Antibody Fv variants against a Croceibacterium atlanticum YbjN domain-containing protein

The starting design was an antibody Fv set against strands and adjoining loops of the YbjN domain-containing protein. Structures and binding effects were all predicted, not measured, and may be mistaken.

Target: MLVKRLPIAAAMALAFAATPAMAQDGAECPAGLVCASEPQTVVDALERAGLEPELGTDDQGDPKIVGQHGNWTFNLFFYDCVDNADCKALQFEIAFNNDDGLNTLELANEWNRTKRFGQLSLGENDLLNFSYDVTAVGGLTQDNFADVADWWIVLLDGLSDFFMDHGA

Starting design: VH: QVQLLESGAVLARPGTSVKISCKASGFTSTRYSIHWVKQRPGQGLEWIGGNNVHRNTPMYDPKFQGRVTITADTSTSTVFMELSSLRSEDTAVYYCARFERYTPSYWGQGTLVTVSS VL: DIQMTQSPSSLSASVGDRVTITCKASQDIYNELSWYQQKPEKAPKSLIYYASVLADGVPSRFSGSGSGTDYTLTISSLQPEDFATYYCLQTNNLPLTFGGGTKVEIK

Computed backbone of the complex, before any changes:
């Protein structure tokens, strides 16, 4: 039951037509959480961890963060995305060339059988990949994600020691 | 063996549309995209956009958005590029390619699109 | 957008010469750079990926180096089949961008 007087009709018409943001709704990130569905929350949490994050976009069109720890540069990839958004998982990742001949299946297996969370894999042309996958469905608390980031730091420091112990 | 096979050459009139294809085979990874690259006669290479074969999630260079549509058919591992409102400067070879950070790139043989003026 | 500045745009060289081609990115691309060779009327051929990794079947006279924003393709002893146009591509961030190309011609 609407009155014949049109309140600001142009504004009312715009309100009815102004829902591209509603049509763009994906998984919302609850306030205070760190969510793969809202990459800025991950950036902010990595900044607090001192990992110097830079947000970008990978060759799939998905969000990607580049971070720094010591003299190493690493990636944080976003996975399980819908239309390059609403991502549900994260993967910390760094890769090493085989310039020193250190990259072997034996090296990778020695790490993998003796260390938690991070895994080494030997790829094509003996590129050595190190990865740490984190499910983020529904978001992580700030304390939980801080521990995730702290583990990544521990893993990178441990990997550096591991390379030195094996001839680096 | 890893292969990208493009559809055949097209002769088209100005103002019409063309749709060309790139079929991927022999890849073991499911996390990859097929990209389209334009090369006008005597010119360099220019990225148009791409699509993930398995998600059908297109990406575009803003310069081409609005006239180009890139789609994927996951059942056939085929990516398509449709270019609308053709004009003479669209005459070019269109390559499909797979670009990945840790693997060699793979290229299709190229599809010549000729727009008769 | 990451701008890729490739130098030189052309060069003339003799068989046996050492040739260097550079690509400079407008920002760090974290070694996500590839090099391609293209001969007239042919598709580009992958030479180098991840800045320095030689693609299968590519002769060892080709090498890639660099980091950050500055990358180099080197041909240690130019052969007759190496006269071609060379391109770099960054894949660090969208939009993907090519260098302008370097045409290597016989002197």
């Amino acid at each position: 039951m609407l009155v014949k007087r049109l309140p600001i009709a142009a504004a009312m018409a715009l309100a009815f037509a102004a829902t591209p943001a509603m049509a763009q709704d994906g998984a919302e990130c609850p306030a205070g959480l760190v969510c793969a569905s809202e990459p800025q929350t991950v950036v902010d949490a990595l900044e607090r961890a001192g990992l110097e994050p830079e947000l970008g976009t990978d060759d799939q069109g998905d969000p990607k963060i580049v971070g720094q720890h010591g003299n190493w540069t690493f990636n944080l990839f976003f996975y399980d995305c819908v239309d390059n958004a609403d991502c549900k998982a994260l993967q910390f990742e760094i890769a090493f060339n085989n310039d020193d001949g250190l990259n072997t299946l034996e090296l990778a297996n020695e790490w993998n059988r003796t260390k938690r969370f991070g895994q080494l894999s030997l790829g094509e042309n003996d590129l050595l990949n190190f990865s740490y996958d984190v499910t983020a469905v529904g978001g992580l608390t700030q304390d939980n994600f801080a521990d995730v980031a702290d583990w990544w730091i521990v893993l990178l420091d441990g990997l550096s020691d591991f390379f030195m112990d094996h001839g680096a | 063996q890893v292969q990208l096979l493009e559809s055949g050459a097209v002769l088209a009139r100005p103002g019409t549309s063309v749709k060309i294809s790139c079929k991927a085979s022999g890849f073991t990874s499911t996390r990859y995209s097929i990209h389209w690259v334009k090369q006008r006669p005597g010119q360099g290479l220019e990225w148009i956009g791409g699509n993930n074969v398995h998600r059908n999630t297109p990406m575009y260079d803003p310069k081409f958005q609005g006239r180009v549509t890139i789609t994927a058919d996951t059942s056939t591992s085929t990516v398509f590029m449709e270019l609308s409102s053709l004009r003479s400067e669209d005459t070019a070879v269109y390559y499909c390619a797979r670009f990945e950070r840790y693997t060699p790139s793979y290229w299709g043989q190229g599809t010549l699109v000729t727009v008769s003026s | 957008d990451i701008q890729m500045t490739q130098s030189p745009s052309s060069l003339s060289a003799s068989v046996g010469d050492r040739v260097t081609i550079t690509c400079k990115a407008s920002q760090d691309i974290y070694n996500e750079l590839s090099w391609y060779q293209q001969k007239p009327e042919k598709a580009p051929k992958s030479l180098i990926y991840y800045a320095s990794v030689l693609a299968d079947g590519v002769p060892s006279r080709f090498s890639g180096s660099g980091s950050g924003t500055d990358y180099t393709l080197t041909i240690s002893s130019l052969q007759p089949e190496d006269f071609a146009t060379y391109y770099c591509l960054q894949t660090n961030n969208l939009p993907l961008t090519f260098g302008g190309g370097t045409k290597v011609e016989i002197k």

Binder residues are marked HC (heavy chain) or LC (light chain) and numbered sequentially along each chain; unmarked residues are the target's.

The heavy chain sat over the acidic stretch from Asp58 to Asp62. HC Arg31 and HC Arg55 made salt bridges there, while HC Ser33 and HC Asn52 hydrogen-bonded to Gln60. HC Tyr102 reached Glu93, Ala95 and Leu127. The light chain extended from Glu54 and Lys64 across to Asn97 and Asn125.

1. Logged HC p.Asn52Asp. Predicted affinity for the target: much worse. The CDR-H2 asparagine had hydrogen-bonded to Gln60, and the variant could not be placed reliably. Aspartate lacks the amide's hydrogen-bond donor and brings negative charge toward an acidic loop, either of which might explain this.

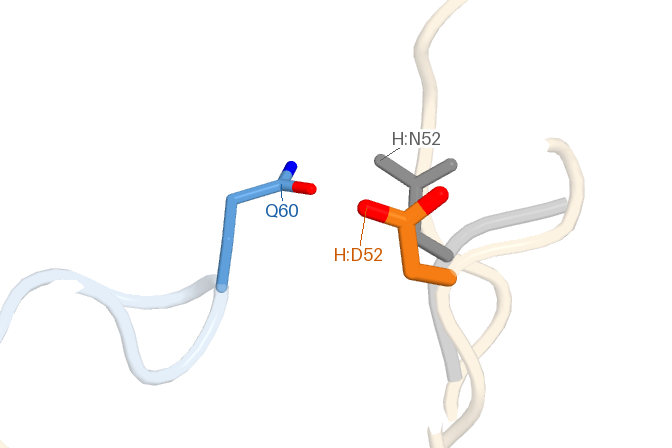
HC p.Asn52Asp beside Gln60, with the old side chain gray, the new one orange and target residues blue. These views use one predicted model apiece and draw its polar contacts as dashes; the text counts only contacts that most of the models share.

2. Summary for LC p.Tyr50Phe: a neutral change in predicted binding. The CDR-L2 tyrosine had only grazed Ala95, and phenylalanine made no lasting contact. Elsewhere, HC Arg31 lost its salt bridge to Asp62. The hydroxyl seemed to matter little, and the starting design was retained.

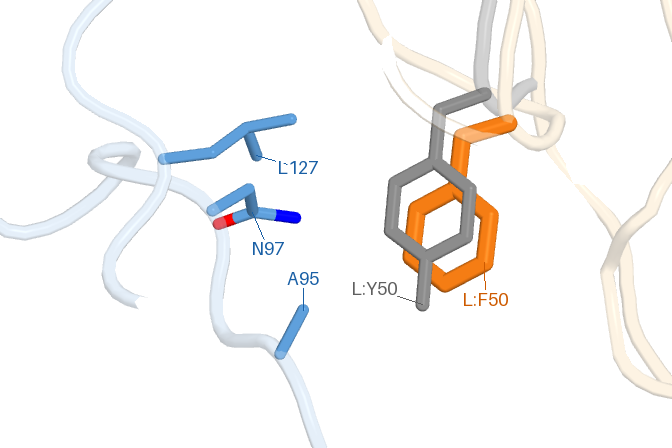
LC p.Tyr50Phe with Ala95, Asn97 and Leu127.

3. The HC p.Arg55His/HC p.Glu100Arg/LC p.Glu32Ile variant showed far poorer predicted binding. HC Arg55 in CDR-H2 had paired with Asp62, and LC Glu32 in CDR-L1 with Lys64, while HC Glu100 in CDR-H3 had sat near the like-charged Asp59. No dependable binding mode emerged. Losing the salt bridges may have outweighed any relief of repulsion, but the swaps could not be judged separately.

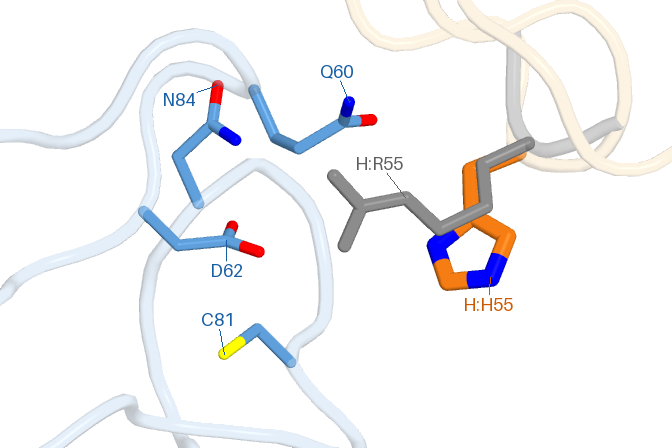
HC p.Arg55His, with the variant laid onto the earlier design's pose, near Gln60, Asp62, Cys81 and Asn84.

4. The verdict on HC p.Tyr102Asn/LC p.Ser52Ala/LC p.Leu94Asp was sharply reduced predicted binding. The swaps removed the CDR-H3 ring lying against Glu93, Ala95 and Leu127, the CDR-L2 hydroxyl bonded to Asn97, and the CDR-L3 leucine resting on Thr57. The variant's placement was uncertain, and no single swap could be blamed.

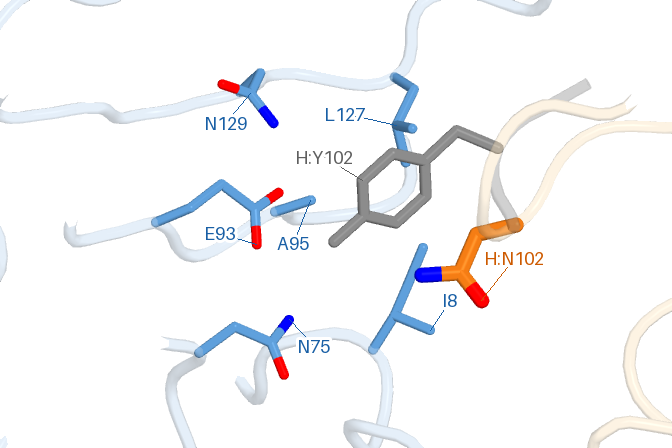
HC p.Tyr102Asn with Ile8, Asn75, Glu93, Ala95, Leu127 and Asn129.

5. From what the model said, HC p.Phe99His likely enhanced binding greatly. The CDR-H3 phenylalanine had hardly reached Asp59, whereas histidine lay against it and formed a hydrogen bond. A ring with a donor plausibly suited the carboxylate better. HC Arg101 also gained salt bridges to Asp58 and Asp59, and LC Tyr49 bonded to the Glu124 backbone. Some contacts lapsed, including HC Arg31 with Asp62 and LC Leu94 with Thr57. This variant became the working design.

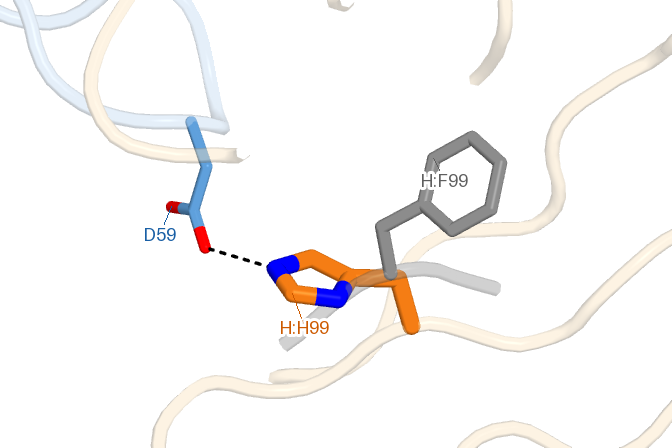
HC p.Phe99His beside Asp59.

6. The binder with LC p.Leu94His was predicted to underperform the working design badly. The leucine had by now settled against Asp59. Histidine hydrogen-bonded with Thr57 and the backbone of Asp59 and Gly61, but the Fv shifted on the target. The added bonds did not explain the loss; they may have come at the expense of the wider fit.

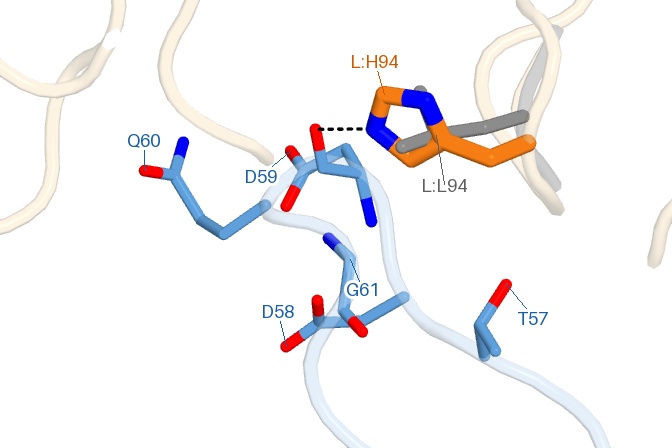
LC p.Leu94His with the target stretch from Thr57 to Gly61.

7. Logged LC p.Glu32Tyr. Predicted affinity for the target: improved. The CDR-L1 position exchanged its salt bridge with Lys64 for a hydrogen bond to Asn75. A longer, neutral side chain may have suited this strand surface, which also carries the acidic Glu93. The swap was carried forward.

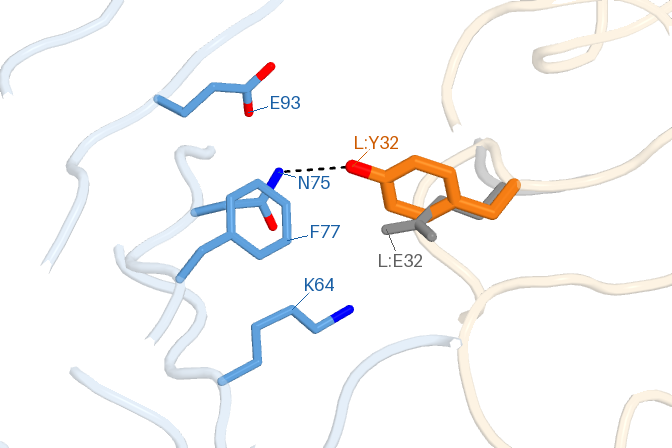
LC p.Glu32Tyr with Lys64, Asn75, Phe77 and Glu93.

8. Summary for LC p.Leu54Gln: no real change in predicted binding. The CDR-L2 leucine had bonded to Asn125 through its backbone, and glutamine only brushed that residue. Neither the bond nor the leucine side chain appeared important. The swap was not kept.

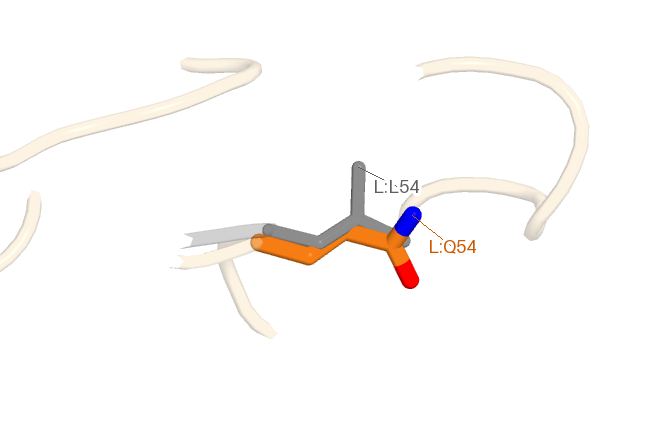
LC p.Leu54Gln, with no target residue close enough to be drawn.

9. The LC p.Val53Ile variant showed essentially unchanged predicted binding. Valine in CDR-L2 had lightly touched Asn97, Asn125 and Leu127, while isoleucine skimmed only Leu127. LC Asn93 settled against Thr57, and the LC Leu54 backbone bond disappeared. The extra carbon apparently found nothing useful to fill, so valine stayed.

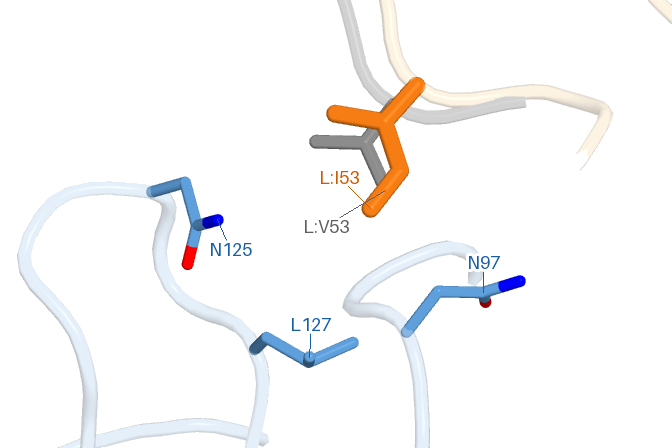
LC p.Val53Ile with Asn97, Asn125 and Leu127.

10. The verdict on HC p.Ser105Asp/LC p.Tyr49Trp/LC p.Asp56Ser was improved predicted binding. At LC framework position 49, tryptophan gave up tyrosine's bond to the Glu124 backbone, but still bonded to Asn125 and spread across Glu124, Asn125 and Leu127. LC Ser56 in CDR-L2 hydrogen-bonded to Asn125, which aspartate had merely grazed. HC position 105 in CDR-H3 had no persistent contact either way. HC Pro104 also met Glu124, and LC Val53 closed on Asn125. Fuller coverage of this patch may have helped, though no swap could be credited alone. All three entered the working design.

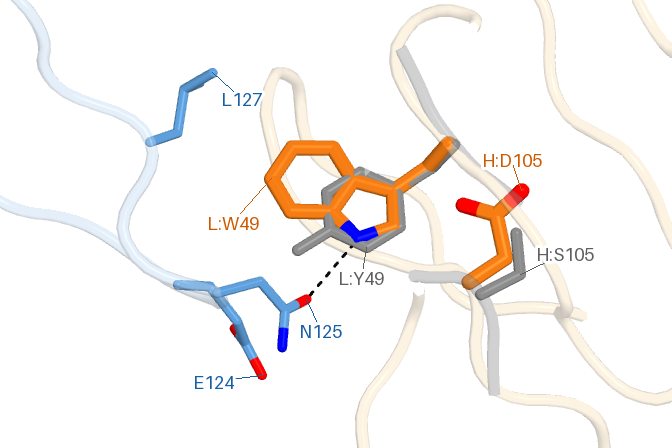
LC p.Tyr49Trp and HC p.Ser105Asp with Glu124, Asn125 and Leu127.

11. From what the model said, HC p.Tyr102Val likely diminished binding severely. The CDR-H3 tyrosine had hydrogen-bonded to Glu93 and covered Ala95 and Leu127, whereas valine rested only on Phe77. HC Arg101 also traded Asp59 for Asp62. The site seemed to need the ring's reach, its hydroxyl or both, consistent with the asparagine in variant 4.

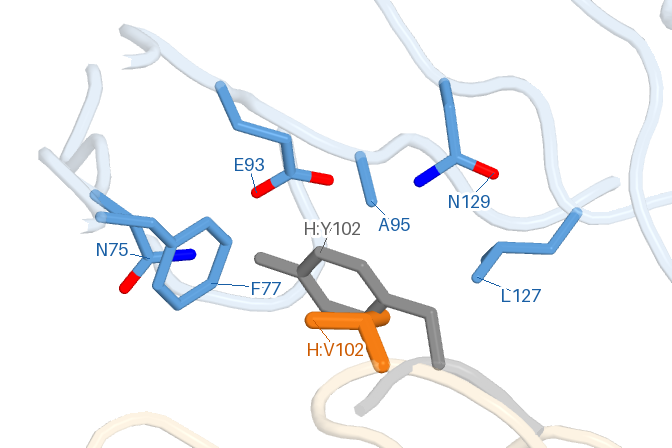
HC p.Tyr102Val, with the old binder laid onto the new pose, among Asn75, Phe77, Glu93, Ala95, Leu127 and Asn129.

12. The binder with HC p.Thr57Ser/HC p.His99Phe/LC p.Ser56Asp was predicted to fall far below the working design. HC position 57 in CDR-H2 stayed marginal, near Asn84. The two reversions removed the hydrogen bonds from HC His99 to Asp59 and from LC Ser56 to Asn125. The Fv moved, and HC Arg101 lost Asp59. Variant 5 made the histidine's removal a likely contributor, although it was not isolated here.

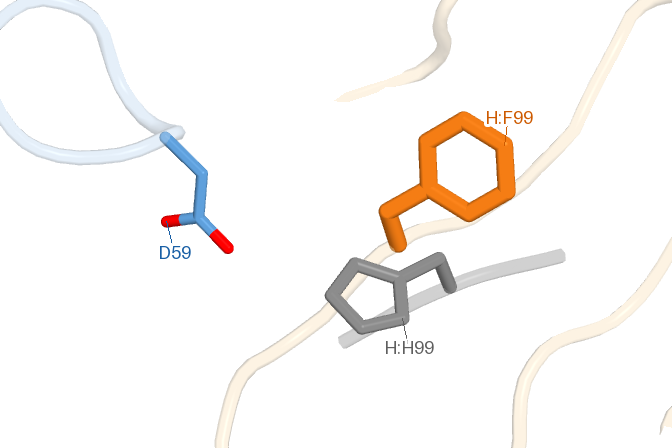
HC p.His99Phe beside Asp59.

13. Logged LC p.Trp49Gln. Predicted affinity for the target: much worse. Tryptophan had covered Glu124, Asn125 and Leu127, but glutamine held no stable contact. The Fv shifted, gaining a salt bridge from HC Arg98 to Glu124 while losing the HC His99 bond to Asp59 and the HC Arg101 bridge to Asp58. Since tyrosine had also engaged this patch, an aromatic ring here probably helped seat the whole binder.

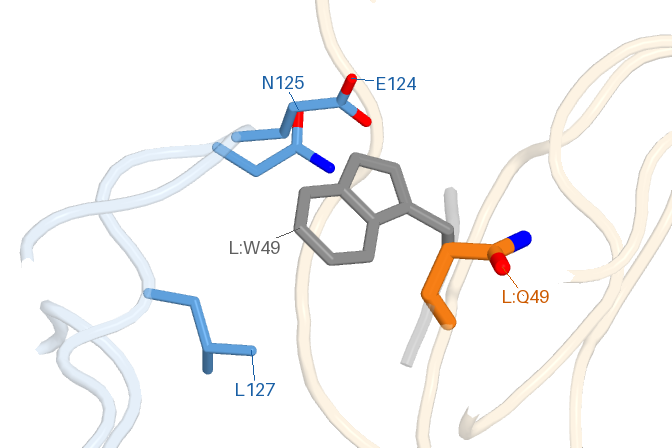
LC p.Trp49Gln with Glu124, Asn125 and Leu127.

14. Summary for HC p.Arg101His: a major setback in predicted binding. The CDR-H3 arginine had bridged Asp58 and Asp59, hydrogen-bonded to Tyr79 and leaned on Phe77. Histidine kept only the Phe77 contact, and LC Tyr50 came away from Ala95 and Leu127. Shorter and mostly uncharged, histidine presumably could not serve the aspartate pair.

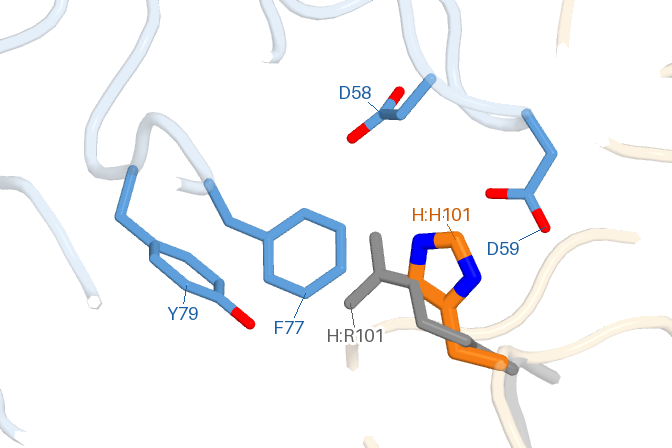
HC p.Arg101His with Asp58, Asp59, Phe77 and Tyr79.

15. The LC p.Asn93Val variant showed poorer predicted binding. The CDR-L3 asparagine had sat loosely beside Thr57, Asp58 and Asp59. Valine pressed against Thr57, while HC Arg31 lost its hydrogen bond to Tyr79. A branched, nonpolar side chain may have suited this polar stretch less well, but the contacts gave no clear explanation.

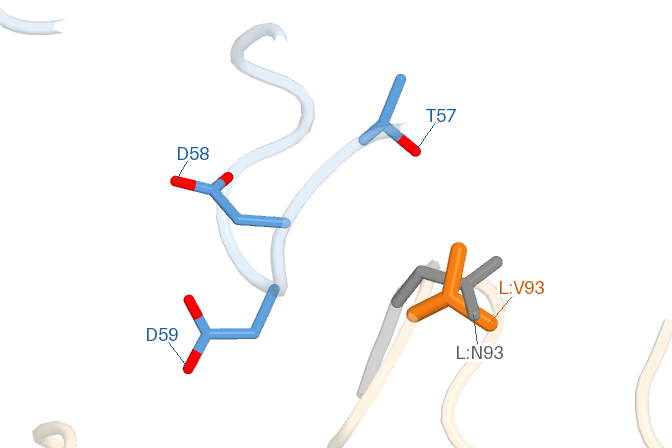
LC p.Asn93Val with Thr57, Asp58 and Asp59.

The best design overall was variant 10, carrying HC p.Phe99His/HC p.Ser105Asp/LC p.Glu32Tyr/LC p.Tyr49Trp/LC p.Asp56Ser. Its interface was modelled with confidence, and its predicted binding was far better than at the start.

Final design: VH: QVQLLESGAVLARPGTSVKISCKASGFTSTRYSIHWVKQRPGQGLEWIGGNNVHRNTPMYDPKFQGRVTITADTSTSTVFMELSSLRSEDTAVYYCARHERYTPDYWGQGTLVTVSS VL: DIQMTQSPSSLSASVGDRVTITCKASQDIYNYLSWYQQKPEKAPKSLIWYASVLASGVPSRFSGSGSGTDYTLTISSLQPEDFATYYCLQTNNLPLTFGGGTKVEIK

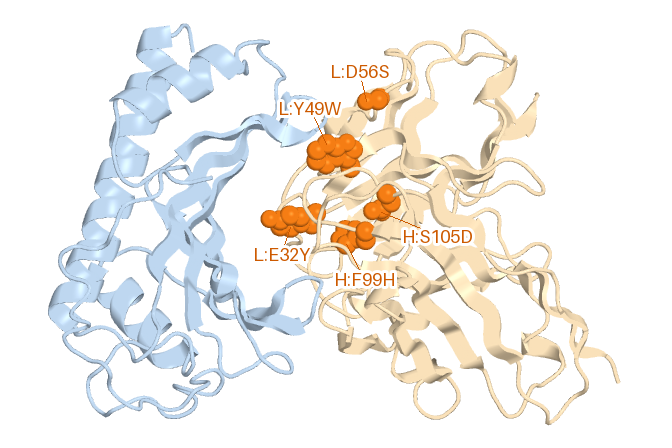
The whole final complex, with the target pale blue, the binder pale orange and side chains that differ from the start as orange spheres.

Against this target, the predictions favored hydrogen-bond donors and positive charge along the Asp58 to Asp62 stretch: histidine at HC 99, a long cationic arginine at HC 101 and a neutral amide at HC 52. On the neighboring surface they favored aromatics that also hydrogen-bond: HC Tyr102 at Glu93, LC Tyr32 at Asn75 and LC Trp49 over Glu124, Asn125 and Leu127. LC Ser56 fitted beside Asn125, though its own contribution was unresolved, and LC positions 50, 53 and 54 tolerated the swaps tried. The predictions argued against aspartate at HC 52, smaller side chains at HC 101, HC 102 or LC 49, and replacing LC Asn93 with valine or LC Leu94 with histidine, even where new contacts formed.